# A minibinder against ribonuclease P protein component 4

The target is ribonuclease P protein component 4 from Candidatus Aenigmatarchaeota archaeon.

Target sequence: MSEHFFPSVESIREIAQERMRILFNLAREEFHKNPKRARRYVELIRKISMKNKVRIPLEIRRFICRKCNSLLVPASTLRVRVKEKKYVVYQCLNCGFKRRFQIKTKQKS

Starting binder sequence: DNAEEFVKVFRELLKKHGITNVDILLYEVLGQKVAAVLKKNLQMHVFEDEEHFTIYIEYNGKPKEVFKSPFSDKLKKLAEKLVNILKSQ

Predicted structure:
């Protein structure tokens, strides 16, 4: 059977990731107006990822809580703090899950 | 990279206005660079989004302000706004 008759693995991956990007943009648009709908969009992103066995794109994954699947929105569901000018802590305010990131460059005025 | 370019412009404005004791930090979140600006009890984080920067400002450990700056705006305009926020401290 030719590849044009059945979608390739790369086509399935690309289609799935494009659907995830659309849903992510919808989630961000709806977050302040309808946070329940925004959460449902994030849940659908994860379902598409699991069903198709395709990774969520990095630009989306940065803003989804790994533990509770909340959309991470600064000041609303995401708290960001610099600790000792050595690392940055991201905390999900819905479930308390924390992630740490190293400071790469430091400059003083 | 947009975060690094922001830092270059911002440092020039800090120098121009004689503003000192500001820490400018770069960190990465899953491959994306983010700029953080610290002065006393003020923390500002400059996140790069699809078509805009998202700026998150915390003062005395509490959220103070969140706003967006579209990429169509000049980077110097954003940097000047942040300098003015620093000066109001």
């Amino acid at each position: 059977m030719s590849e044009h008759f059945f979608p390739s693995v790369e086509s399935i991956r690309e289609i799935a990731q494009e659907r995830m990007r659309i849903l992510f943009n919808l989630a961000r648009e709806e977050f302040h107006k309808n946070p329940k709908r925004a959460r449902r969009y994030v849940e659908l992103i994860r379902k598409i990822s699991m069903k198709n066995k395709v990774r969520i794109p990095l630009e989306i994954r940065r803003f989804i809580c790994r533990k509770c699947n909340s959309l991470l929105v600064p000041a609303s569901t995401l708290r960001v703090r610099v600790k000792e000018k050595k690392y940055v802590v991201y905390q999900c305010l819905n479930c308390g899950f924390k992630r740490r990131f190293q400071i790469k460059t430091k400059q003083k005025s | 990279d947009n975060a690094e370019e922001f830092v270059k412009v911002f440092r020039e404005l800090l120098k121009k206005h004689g503003i000192t004791n500001v820490d400018i930090l770069l960190y990465e979140v899953l491959g994306q660079k983010v700029a953080a600006v610290l002065k006393k009890n003020l923390q500002m984080h400059v996140f790069e989004d699809e078509e805009h920067f998202t700026i998150y400002i915390e003062y005395n450990g509490k959220p103070k302000e969140v706003f967006k700056s579209p990429f169509s705006d000049k980077l110097k305009k954003l940097a000047e706004k942040l300098v003015n926020i620093l000066k109001s401290q």

Every structure and outcome here comes from prediction, and none has been measured.

## The binder's sheet and the loop at position 30

The first step, H45Q on binder strand 3, is predicted to be beneficial. Glutamine rests against target V80 just as histidine does, so the local contacts do not explain the gain. Elsewhere, binder L30 picks up target L58 and F101, binder L25 meets target K85, and binder R11 and I19 release the target's tail. The mutant becomes the parent, the design on which further mutations are made.

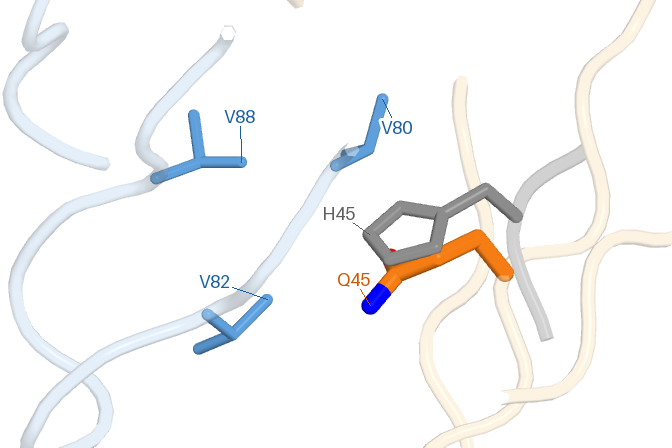
H45Q beside target V80, V82 and V88, with the old side chain gray, the new one orange and target residues blue. In every panel, a dashed line is a polar contact in that particular model; the discussion ignores those that don't recur across predictions.

L30F, in the loop after binder strand 1, is predicted to be neutral. The ring keeps leucine's contacts with target L58, R62 and F101 and adds R99, while the backbone still hydrogen-bonds to R62. There seems to be room for extra bulk but no reward, and leucine stays.

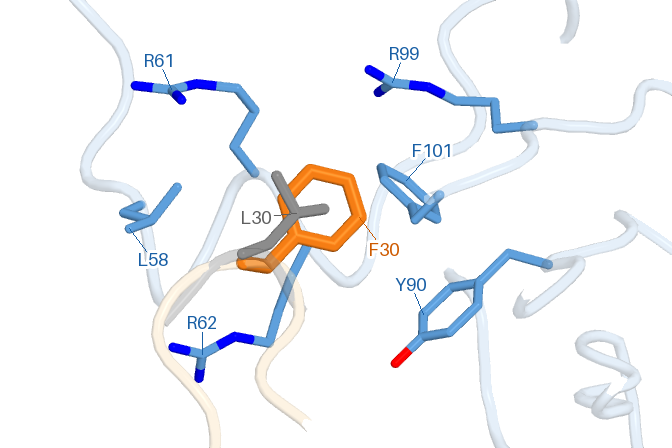
L30F among target L58, R61, R62, Y90, R99 and F101.

On strand 4, E58I underperforms the parent in silico. Glutamate forms salt bridges with target R79 and R81, whereas isoleucine can only lean against R81. Losing the charge that complements these arginines is the likely cost.

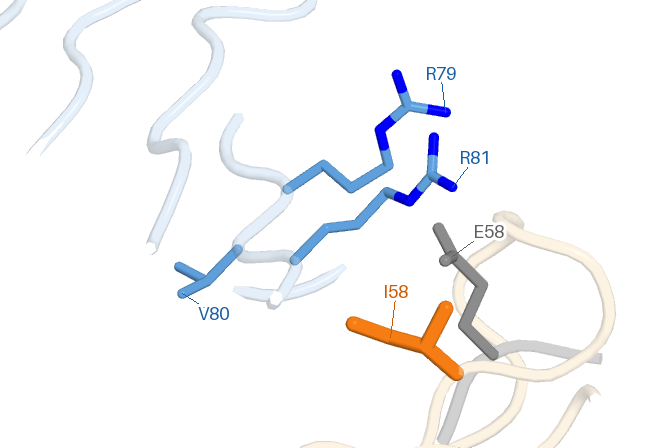
E58I with target R79, V80 and R81.

Q32M, on strand 2, is inferior by the score. Methionine keeps glutamine's contact with target R62 and also reaches F63, so no lost contact accounts for the result. A polar tip may simply be more comfortable beside the arginine.

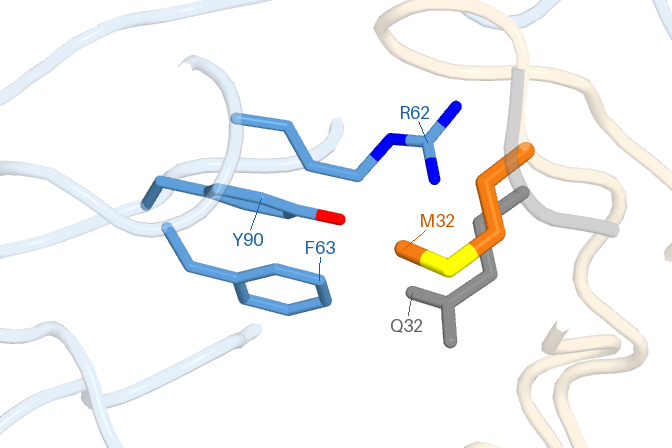
Q32M near target R62, F63 and Y90.

## Around the target's V80 strand and R62

The strand 3 mutation F47V is predicted to be deleterious. Phenylalanine lies against target V80, while the shorter valine finds no lasting partner. Nearby, binder Q45 rearranges, and binder Y56 loses both target A75 and its hydrogen bond to the V80 backbone. The ring probably helps seat this whole patch.

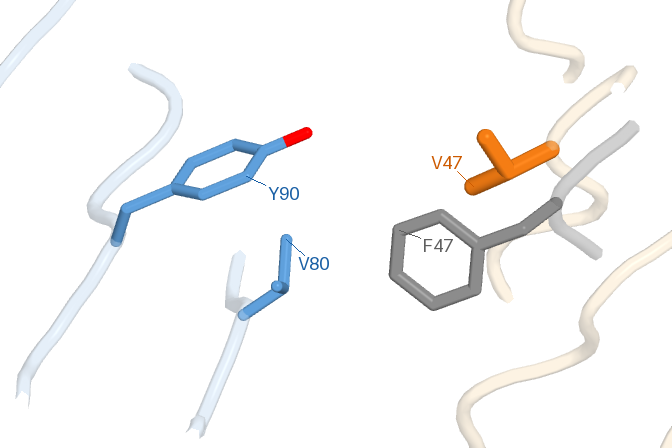
F47V with target V80 and Y90.

Y56V, on strand 4, comes out level with the parent by the score and is not kept. Tyrosine covers target P74, A75, R79 and V80 and hydrogen-bonds to the V80 backbone; valine only grazes P74 and A75. Binder Q43 and Q45 now bond to that backbone instead, which may make up for the missing ring.

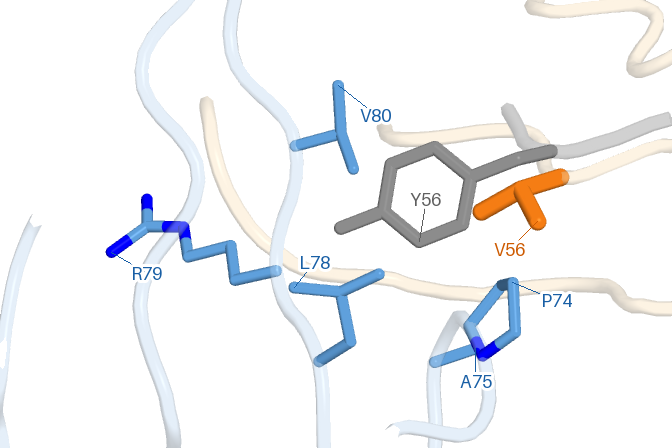
Y56V beside target P74, A75, L78, R79 and V80.

Back on strand 2, Q32K is predicted to be neutral, so the parent stands. Lysine lies along target R62 as glutamine does, but the binder moves: its L30 loses hold of target F101 and the hydrogen bond to R62, while its first helix gains contacts with the target's tail. That trade may hide any cost of placing a positive charge near arginine.

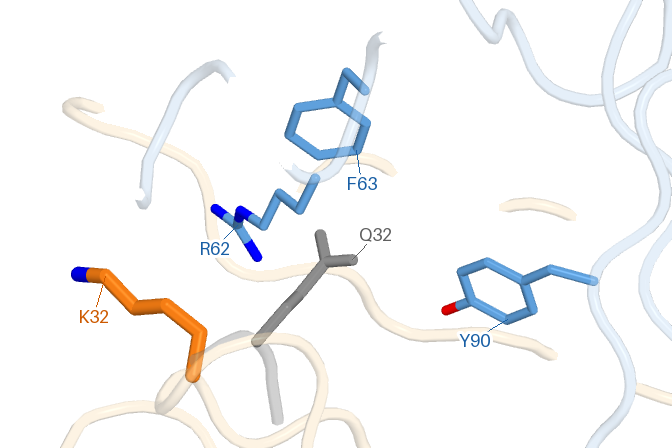
Q32K near target R62, F63 and Y90.

Q43S, on strand 3, underperforms badly in silico. Glutamine sits against target V82 and hydrogen-bonds to its backbone, whereas serine makes no persistent contact. Binder Y56, E58 and G61 also lose polar links to target V80 or R79. Serine can form hydrogen bonds too, but apparently lacks the reach to secure this strand.

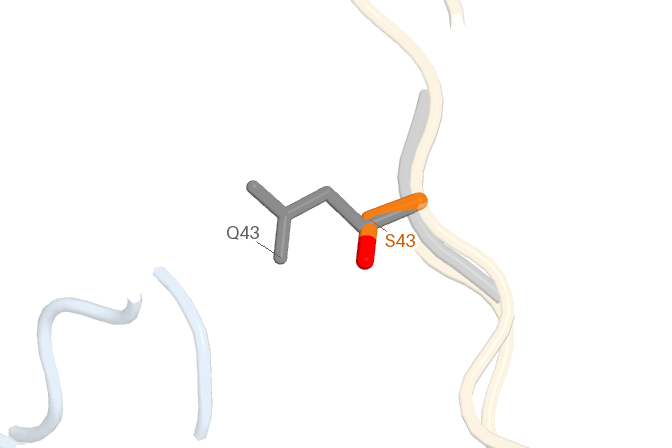
Q43S, with the old binder laid onto the new pose and no target residue near enough to draw.

On strand 5, P63M outperforms the parent in silico. Proline only brushes target R79, and methionine has no stable partner on the target, so the benefit looks indirect. New packing appears between binder Q43 and target R81, binder E58 and target R79, and binder K64 and target A75. Proline restricts the backbone and lacks an amide hydrogen, so removing it may let the sheet settle. The new parent carries both H45Q and P63M.

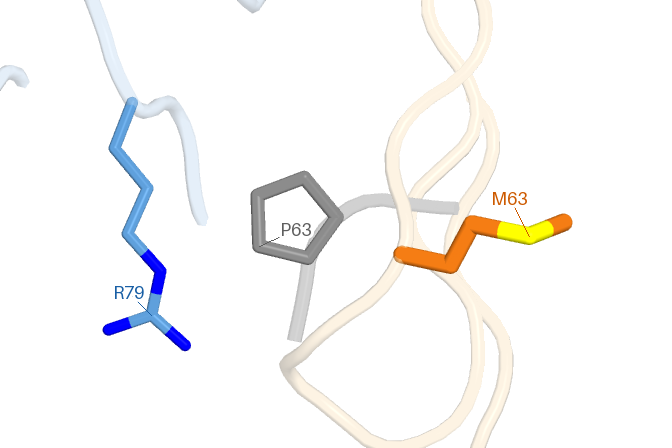
P63M with target R79.

## The patch around target F101

The loop mutation L30M matches this parent in silico and is not carried forward. Methionine preserves the contacts with target L58, R62 and F101, along with the backbone hydrogen bond to R62, and extends to R61. Like phenylalanine, it seems an adequate hydrophobic substitute.

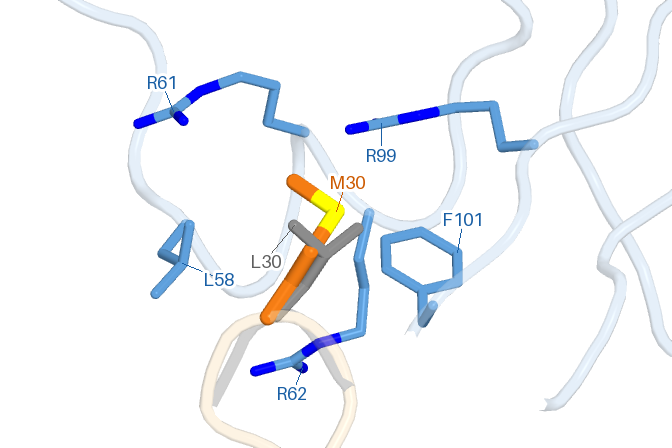
L30M among target L58, R61, R62, R99 and F101.

Next door on strand 1, V29F is predicted to be neutral. Phenylalanine retains valine's contacts with target Y90 and F101 and adds R99. Binder L25 and Y27 gain packing too, although binder L30 loses target F101. The broader contact brings no clear advantage, and valine stays.

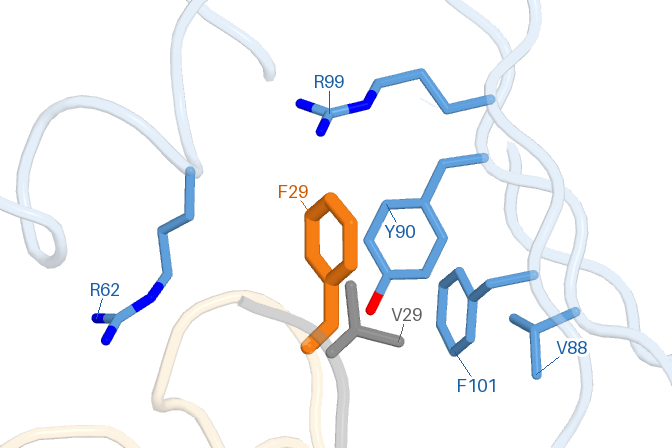
V29F with target R62, V88, Y90, R99 and F101.

By the score, L30V is inferior to the parent. Valine still touches target R62 and F101 and keeps the backbone hydrogen bond, but falls short of target L58. Leucine, phenylalanine and methionine all reach that residue, which suggests that length matters more here than exact shape.

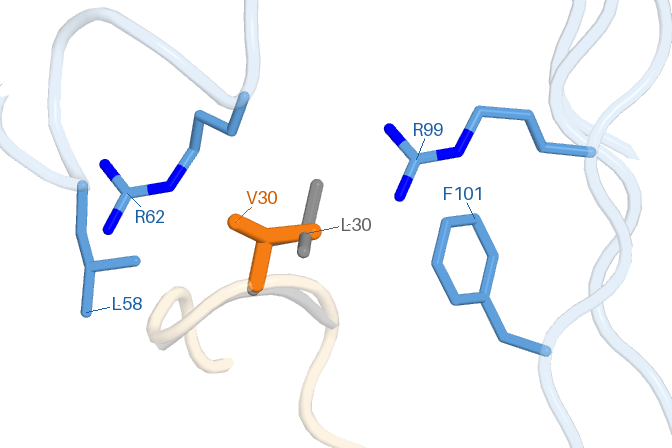
L30V among target L58, R62, R99 and F101.

## The target's valine cluster and K85 loop

A36M, on strand 2, is predicted to be strongly deleterious. Alanine just skims target V82, and methionine makes only glancing contact with V80, V82 and V88. The binder repositions, gaining a backbone hydrogen bond to target K104 but losing its contacts with target K85 and the loop's hydrogen bond to R62. The longer side chain probably cannot fit without displacing the sheet.

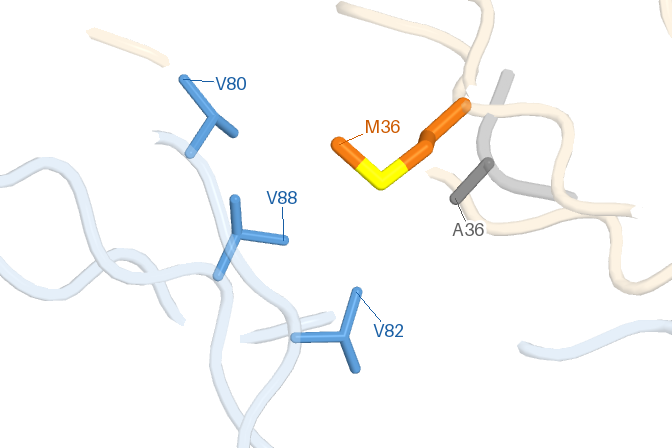
A36M facing target V80, V82 and V88.

On strand 3, Q45E is far inferior by the score. Either side chain touches target V80, but with glutamate the docking changes: binder L30 loses target F101 and its hydrogen bond to R62, and binder Q43 comes off target R81. Since the shapes are nearly identical, the likely problem is a charge partly buried against a nonpolar surface.

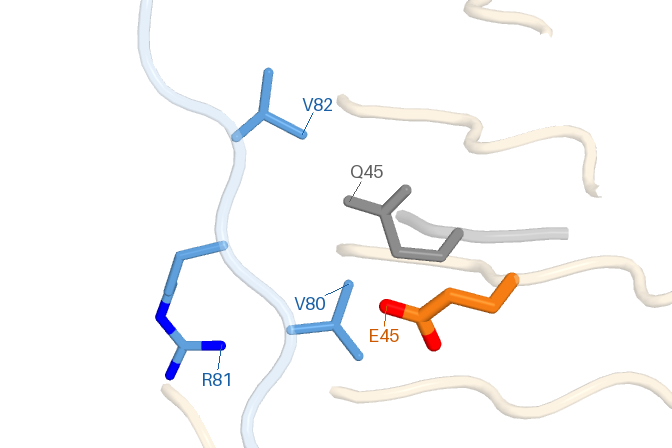
Q45E beside target V80, R81 and V82.

The charge reversal D23R, on strand 1, underperforms in silico. Aspartate forms a salt bridge with target K85. Arginine still touches that lysine but brings a positive charge close to it, presumably turning attraction into repulsion.

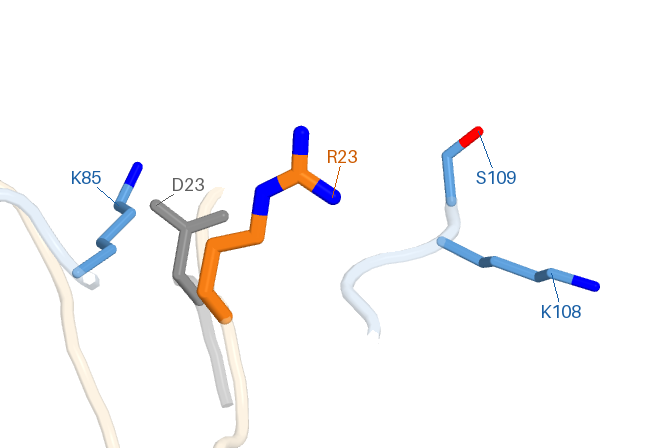
D23R with target K85, K108 and S109.

## Across the binder's sheet and its edges

Y56E, on strand 4, is predicted to be highly deleterious. In this parent the tyrosine spans target P74, A75 and V80; glutamate keeps only A75, hydrogen-bonding to its backbone, and binder K64 loses that same alanine. Valine is tolerated here in the earlier parent, so a charge on this nonpolar patch is a likelier cause than loss of the ring alone.

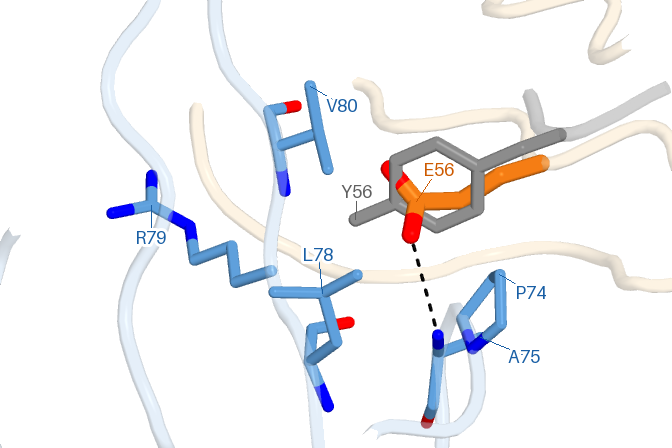
Y56E beside target P74, A75, L78, R79 and V80.

With Y27K on strand 1, the design underperforms by a wide margin in silico. Tyrosine nestles against target V88 and I103. The lysine mutant cannot be placed reliably on the target, so its contacts are unknown, but a flexible, charged side chain is plausibly a poor cover for these hydrophobic residues.

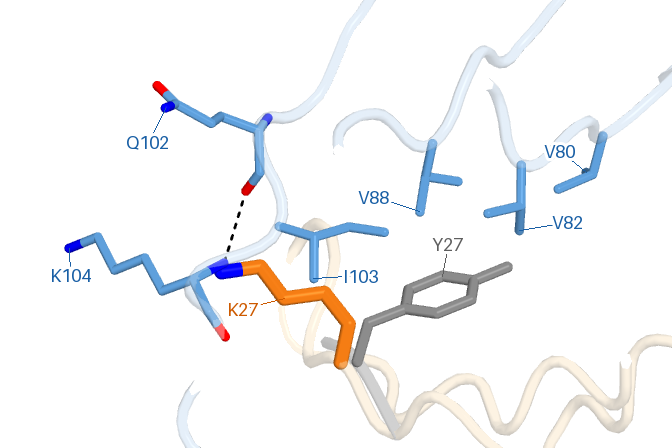
Y27K with target V80, V82, V88, Q102, I103 and K104.

E58K, on strand 4, is greatly inferior by the score. The salt bridges to target R79 and R81 disappear, leaving lysine with a hydrogen bond to the target's V80 backbone. The binder shifts, and its Q43 lets go of target R81 and V82. Alongside the milder loss with isoleucine, this suggests that removing the negative charge hurts and reversing it hurts more.

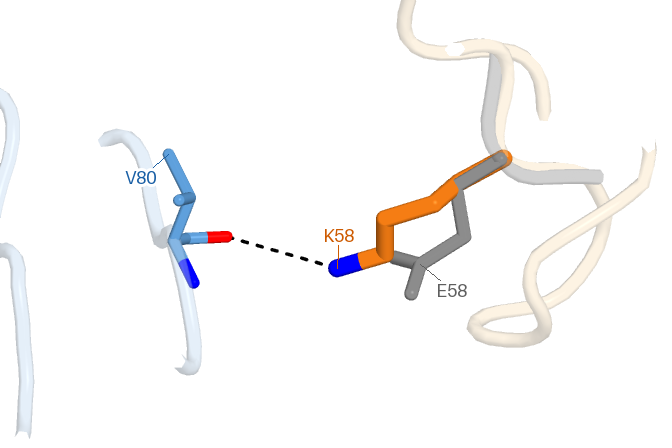
E58K near target V80, with the old binder laid onto the new pose.

In the loop after strand 3, D49F is predicted to be deleterious. Aspartate hardly reaches target F63, while phenylalanine settles against it. However, binder E58 loses its salt bridge to target R81, binder Y56 trades target P74 for R79, and binder K64 leaves target A75. The new aromatic contact seems to come at the expense of more useful ones.

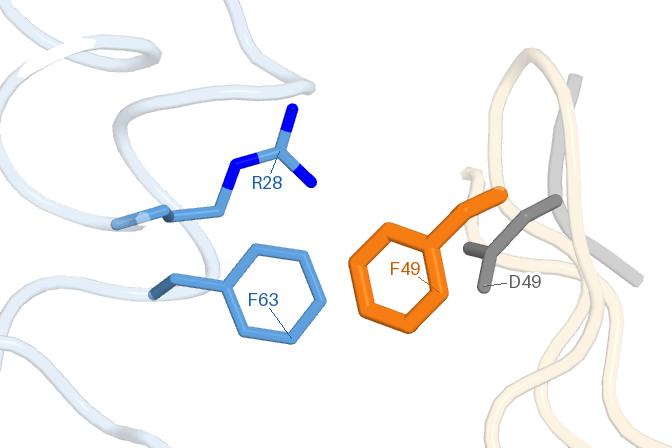
D49F with target R28 and F63.

## The interface as a whole

The best design carries H45Q and P63M. It outperforms the starting binder in silico, and its interface is predicted with confidence.

Final binder sequence: DNAEEFVKVFRELLKKHGITNVDILLYEVLGQKVAAVLKKNLQMQVFEDEEHFTIYIEYNGKMKEVFKSPFSDKLKKLAEKLVNILKSQ

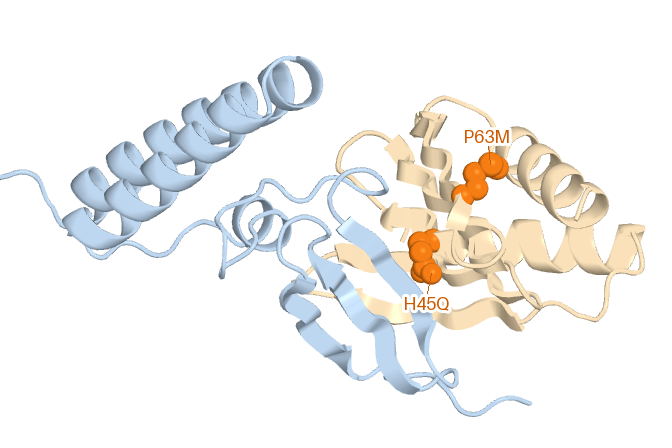
The final complex, with the target pale blue, the binder pale orange and the side chains introduced by H45Q and P63M as orange spheres.

The predictions favor a sheet that covers the target's nonpolar patches and meets its basic residues with well-placed acids. On the polar side, binder E58 pairs with target R79 and R81, binder D23 pairs with target K85, and binder Q43 has the length to hydrogen-bond to the target's V82 backbone. Uncharged glutamine is the best residue tried at binder position 45.

For packing, they favor binder Y27 against target V88 and I103, binder F47 against target V80, and a hydrophobic residue at binder position 30 long enough to reach target L58. Binder position 29 accepts valine or phenylalanine, position 56 accepts tyrosine or valine, and position 63 does better with methionine than proline, probably through the backbone.

On the binder, the predictions argue against acids at 45 and 56, positive charges at 23, 27 and 58, short side chains at 30, 43 and 47, and bulk at 36. They also discourage reaching for target F63 with hydrophobic residues at 32 or 49, where the contact forms but the design fares worse.